User: The target is a HicB family protein from an Actinomycetes toxin-antitoxin system, possibly a single domain of it.

Target: MSKTYTVSITRDGKWWMIAVPELDALTQARRIDDVATAAKELIALETGVSLADVEIEQHIELEPGGEDLAARVADIKAQRARLSEEEARVKASTEAFAKQLAGAHVPVRDIGSLLGVTFQRASQLVNN

Starting nanobody: DVQLVESGGGLVQAGGSLRLSCAASGFTDNDKAMYWGRQAPGKGREWVSGISWNGDQTAYASSVKGRFTISRDNAKNTLYLQMNNLKPEDTALYYCARGSRLRPGDGYWGQGTQVTVSS

Modelled complex:
Amino acid sequence: MSKTYTVSITRDGKWWMIAVPELDALTQARRIDDVATAAKELIALETGVSLADVEIEQHIELEPGGEDLAARVADIKAQRARLSEEEARVKASTEAFAKQLAGAHVPVRDIGSLLGVTFQRASQLVNN
Amino acid sequence: DVQLVESGGGLVQAGGSLRLSCAASGFTDNDKAMYWGRQAPGKGREWVSGISWNGDQTAYASSVKGRFTISRDNAKNTLYLQMNNLKPEDTALYYCARGSRLRPGDGYWGQGTQVTVSS
Repeated sequence: MSKTYTVSITRDGKWWMIAVPELDALTQARRIDDVATAAKELIALETGVSLADVEIEQHIELEPGGEDLAARVADIKAQRARLSEEEARVKASTEAFAKQLAGAHVPVRDIGSLLGVTFQRASQLVNN
Repeated sequence: DVQLVESGGGLVQAGGSLRLSCAASGFTDNDKAMYWGRQAPGKGREWVSGISWNGDQTAYASSVKGRFTISRDNAKNTLYLQMNNLKPEDTALYYCARGSRLRPGDGYWGQGTQVTVSS
């Protein structure tokens, strides 16, 4: 049965400080991307559990006892994903309409004006 | 009554090697992971490397990975740090510890051994 360790992550100067309270153990990393690896390595060393079997749950706080930032990060990522999807839909609709207009012999300059894009961009859309 | 004594430091040119030792006395068991840390002048303590109680797992700070090798000999109650391809930024007081503690007073460690790497 695998066990999940709670890991508290805070800033201290230029370091991400990594605490595993259950083990009364600390380590550190420079980059947020290294935090999970550093935490798992510490737990493996302290417990003897193989590194591959270590599971963690990270709580990122800017100050000890402060708000866990995981939900805020997830929300921002979801918002960015929704924007990316909407941008793709608009791009596809814009290309389709530009080609329809070109097929009706609308000059590329006028296609640009109708779509609110530059002449160069309208040309790209028609020729995709 | 547990005492940790580091040795093997010294002055070495960049690119050189040193092997640090940490002799433990007063130990009644070998069931704990051991660690090397270092402190450069005017800086906080930095975690360097750790090794599990039986030596089967090791870990290294990214700044030393591939250059330093931690090992232990439980029969001799001794911890080692082989340091290769030393750089001036490795200059620091090196100390060993039982348990991974970075703050003063959080664990037990020795007085340290000075490593100075000249360019």

Where is the site?

Model: It spans the target's strand residues D24 to Q28, nearby W15, a helix carrying E41 to E46, and the following loop. Numbering runs sequentially along each chain, without an antibody scheme. All structures and outcomes here are computed, with no experiment behind them.

User: What does S100D in CDR3 do?

Model: It is predicted to bind far worse. The binder's S100 hydrogen-bonds to the backbone of target L26, and with aspartate no reliable pose emerges. A charged group may suit that backbone pairing poorly in this version of the loop.

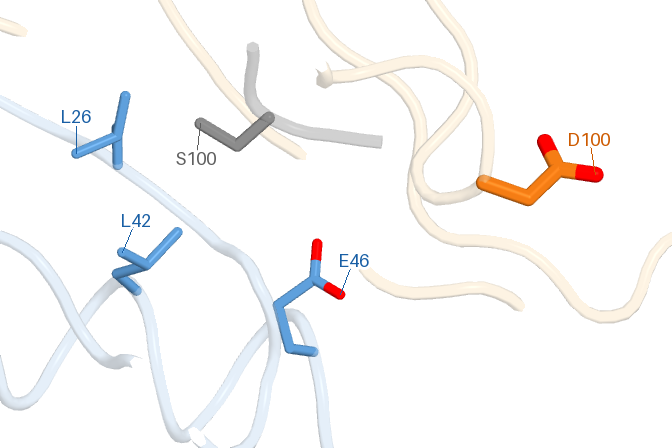
S100D laid onto the earlier pose near target L26, L42 and E46, with the old side chain gray, the new orange and target residues blue. The close-ups each come from a single predicted structure, whose polar contacts are dashed; the text follows the consensus of the predictions, so the two can differ.

User: What about N54D/Q57N/S100A?

Model: This design is predicted to bind worse, and its placement is uncertain. In CDR2, N54 has no stable contact, while Q57 hydrogen-bonds to the backbone of target G48, V49 and L51. Shortening Q57 or removing the S100 hydroxyl could each cost hydrogen bonds.

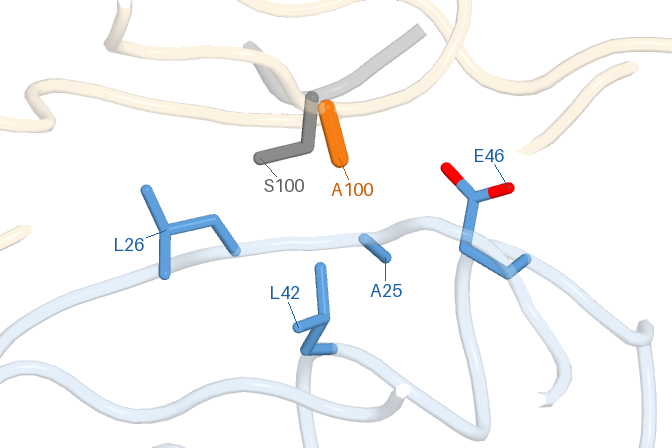
S100A beside target A25, L26, L42 and E46.

User: And Q57N alone?

Model: It too is predicted to bind worse, so the start remains the current lead. Asparagine keeps the amide but is one carbon shorter, and only grazes target A44, L45, G48 and V49. Reaching the loop backbone apparently takes glutamine's length.

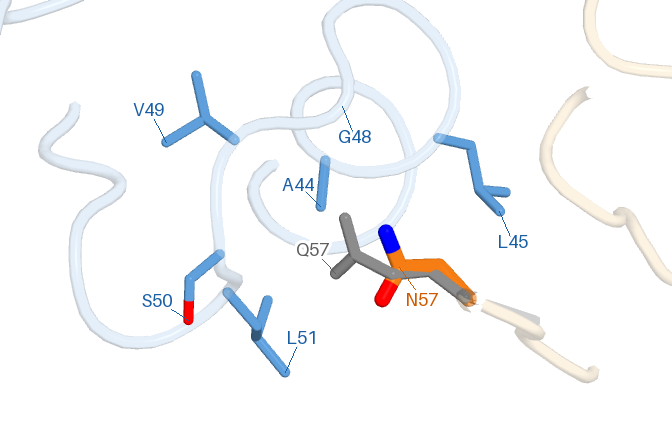
Q57N beside target A44, L45 and G48 to L51.

User: How does R101W/D106H in CDR3 fare?

Model: The pair is predicted to bind better and becomes the current lead. R101 gives up its salt bridge and backbone hydrogen bond to target D24, and neither new residue makes a lasting contact. The binder's S100 shifts its hydrogen bonds from target L26 to D24, and its A33 gains packing against target E46. The loop may settle differently, though neither swap can be credited alone.

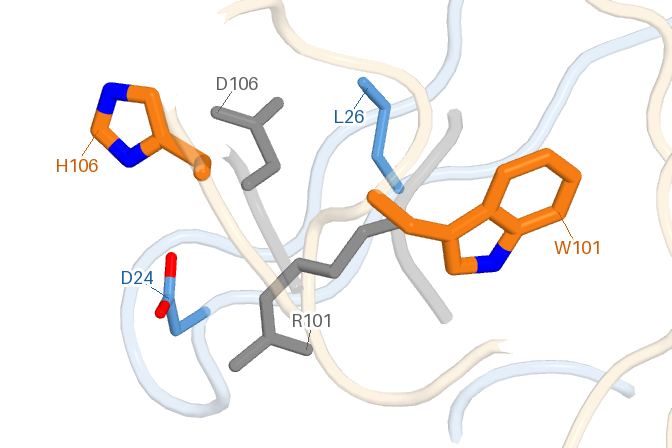
R101W/D106H with target D24 and L26.

User: What happens with Y35F/S100N/R103K?

Model: Predicted binding is far worse, with no dependable pose. Y35 in CDR1 rests against target L42 and E46 and hydrogen-bonds to the latter, using a hydroxyl that phenylalanine lacks. The other swaps alter two partners of target D24: hydrogen-bonding S100 and salt-bridging R103. Any of the three could contribute.

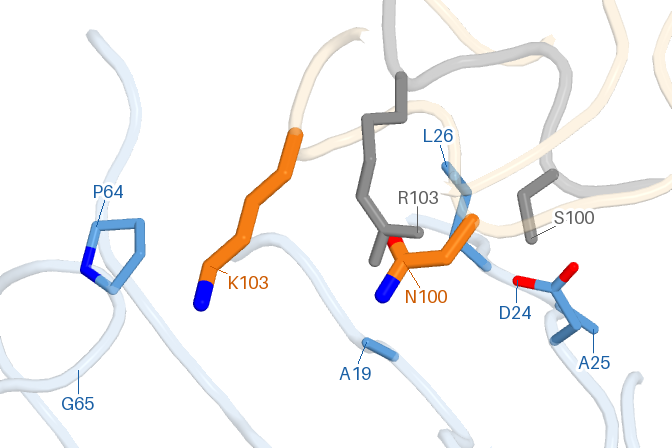
S100N/R103K near target D24, A25 and L26.

User: And D31K/A33V/S100D?

Model: This design is predicted to bind better, and all three swaps carry forward. In CDR1, position 31 has no steady contact either way, while valine meets target L45 and E46 as alanine does, perhaps filling the space more fully. Framework K65 gains a salt bridge to target E41.

D100 loses serine's hydrogen bonds and sits against the like-charged target D24. The binder also loses R103's salt bridge and L102's contact with target M17. Aspartate is thus tolerated here, unlike in the starting design, but nothing shows that it helps.

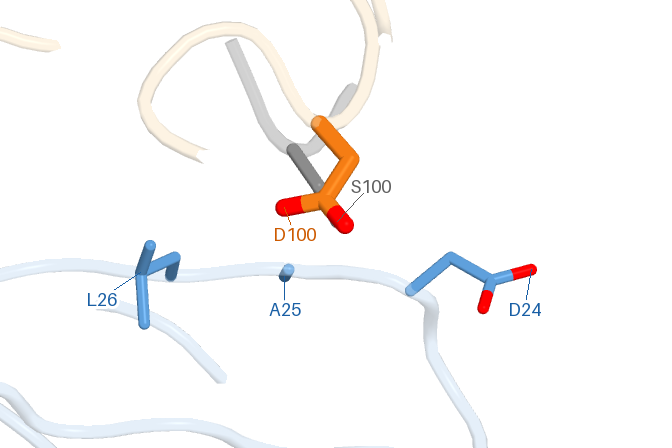
S100D beside target D24, A25 and L26.

User: What does Y35R/S52A/A59G give?

Model: It is predicted to bind far worse and cannot be placed reliably. All three positions face the target helix: Y35 at L42 and E46, S52 at L45, and A59 at E41 and L45. Replacing the ring with a flexible, charged chain while trimming two CDR2 residues probably undoes that close fit.

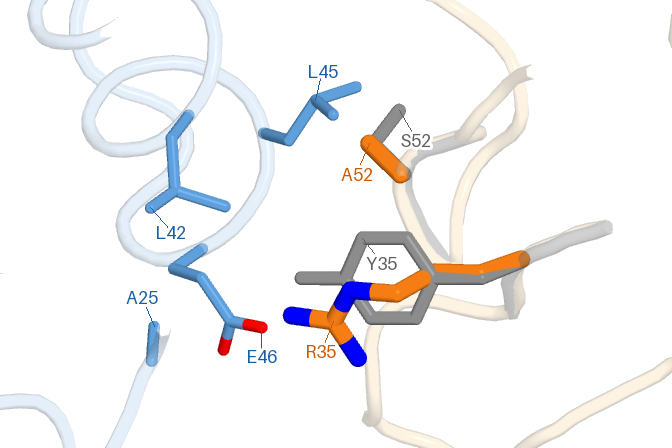
Y35R/S52A laid onto the earlier pose near target L42, L45 and E46.

User: How about Y35M/Q57V?

Model: Again the design is predicted to bind far worse, without a settled pose. Methionine cannot reproduce tyrosine's hydrogen bond to target E46. Q57 lies against target A44 and bonds to the V49 backbone, which valine's side chain cannot do. Losing both polar links is a plausible cause.

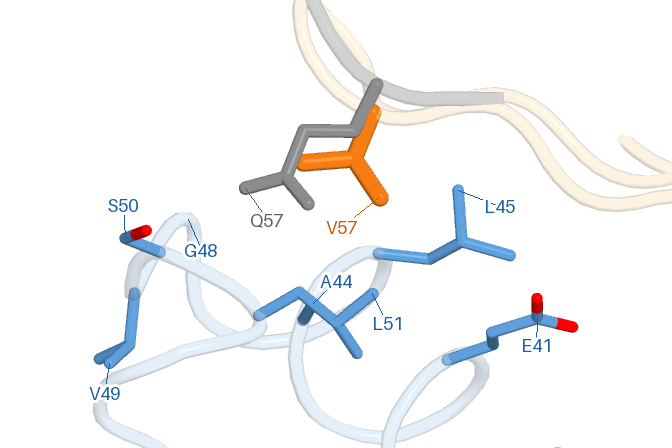
Q57V laid onto the earlier pose near target A44, L45 and V49.

User: And K31S/Q57N?

Model: This pair is predicted to bind worse. Position 31 still has no regular partner. N57 bonds to the backbone of target A44 instead of V49 and leans on L45, which the binder's S52 no longer contacts. That echoes Q57N alone, again suggesting that reach matters.

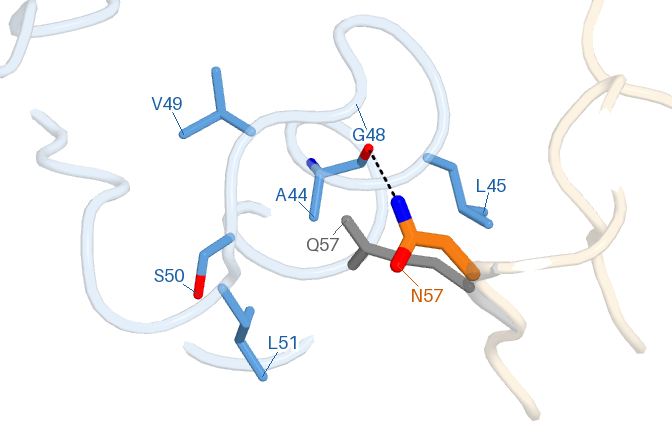
Q57N with target A44, L45, G48 and V49.

User: What does R103M do in CDR3?

Model: The swap is predicted to bind far worse, leaving no convincing pose. R103 only brushes target L26 in the current lead, so its contacts do not explain the drop. Its positive charge may matter near the acidic target D24.

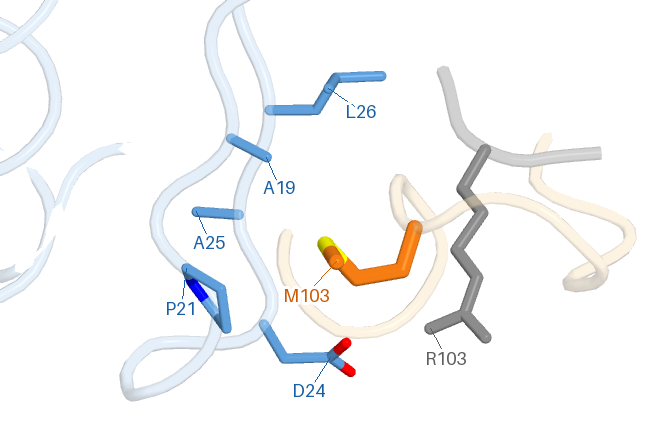
R103M near target D24, A25 and L26.

User: And V33D in CDR1?

Model: Modelled binding is far worse, and the placement becomes unreliable. V33 sits against target L45 and E46. Aspartate there would press a negative charge against a hydrophobic side chain and another acid, probably a poor match for both.

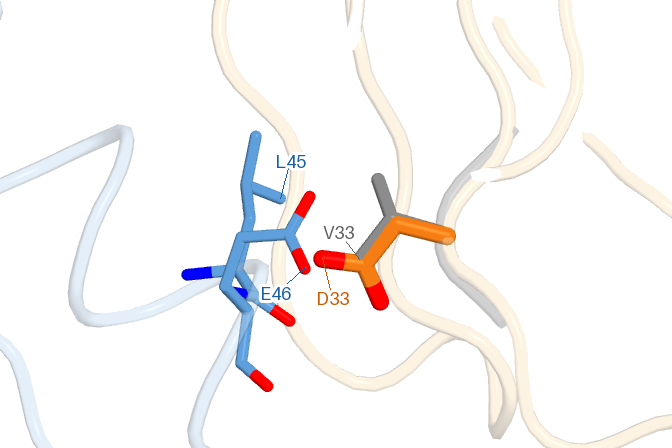
V33D laid onto the earlier pose beside target L45 and E46.

User: What about W101V?

Model: It is predicted to bind better and becomes the current lead. Neither residue holds a steady target contact, but the CDR3 neighbours gain some. L102 now meets target Q28, and R103 forms a salt bridge with target D24 and a hydrogen bond to its backbone. The smaller side chain may let the loop seat more closely.

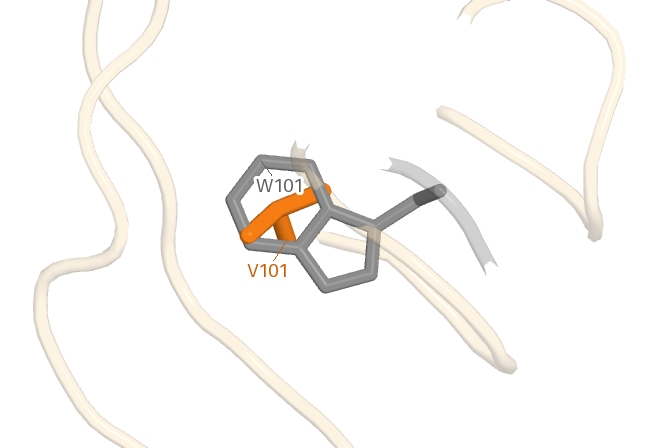
W101V, with no target residue near enough to draw.

User: How does R103W fare?

Model: This design is predicted to bind far worse, with no trustworthy pose. Tryptophan might replace arginine's packing against target L26, but it cannot form the salt bridge to D24. As with methionine, bulk seems no substitute for charge.

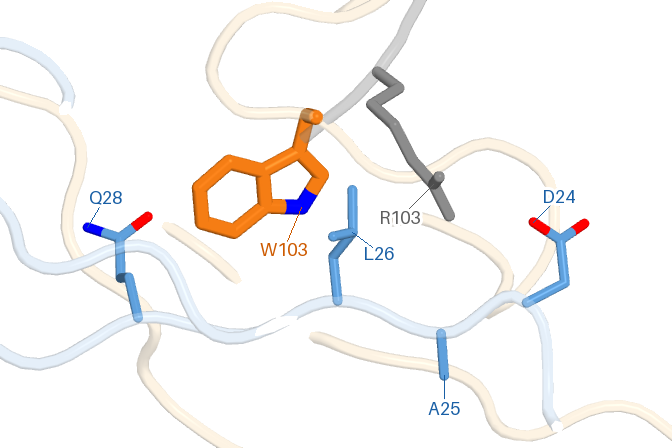
R103W near target D24, A25, L26 and Q28.

User: And V33A/D100G?

Model: Predicted binding is about the same, so the current lead stays. Alanine keeps contact with target L45 but loses E46, and glycine drops D100's faint touch on target L26. Elsewhere, gains such as Q57's bond to the target L51 backbone may offset losses such as the binder's K65 salt bridge.

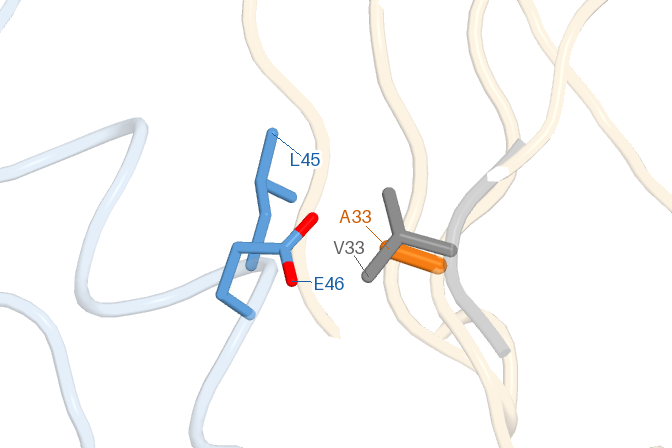
V33A beside target L45 and E46.

User: What does Y35M/L102W do?

Model: It is predicted to bind far worse, and no clear pose forms. Methionine removes the ring against target L42 and the bond to E46. Tryptophan may be too large for leucine's place along target L26, T27 and Q28. The two effects cannot be separated.

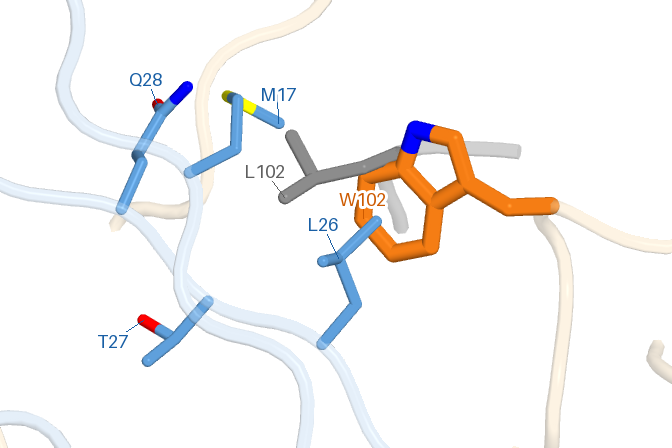
L102W laid onto the earlier pose near target M17, L26, T27 and Q28.

User: Which design comes out best overall?

Model: The one carrying D31K/A33V/S100D/R101V/D106H relative to the start. It is predicted to bind far better than the start, with a confidently modelled interface.

Sequence: DVQLVESGGGLVQAGGSLRLSCAASGFTDNKKVMYWGRQAPGKGREWVSGISWNGDQTAYASSVKGRFTISRDNAKNTLYLQMNNLKPEDTALYYCARGDVLRPGHGYWGQGTQVTVSS

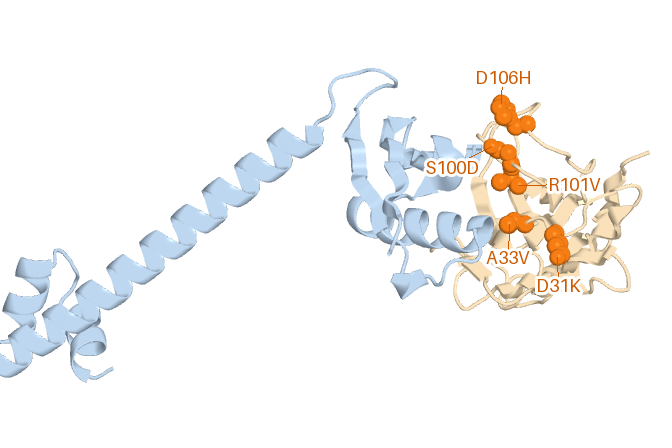
The final complex, with the target pale blue, the binder pale orange and side chains that differ from the start as orange spheres.

User: What does this target want from a binder?

Model: Against the target helix, the predictions favor a small nonpolar residue at binder position 33, tyrosine at 35 to bond with target E46, and compact S52 and A59, though 35, 52 and 59 are only changed in combination. Glutamine at 57 reaches the adjoining loop backbone.

Along the strand, they favor leucine at 102 and arginine at 103 to pair with target D24, with valine preferred over tryptophan at 101. The binder's framework adds W47 against target T27 and Q28, E46 against target W15, and K65 opposite target E41.

They disfavor an acid at 33, a shorter side chain at 57, a hydrophobic replacement at 103, and designs that give up Y35.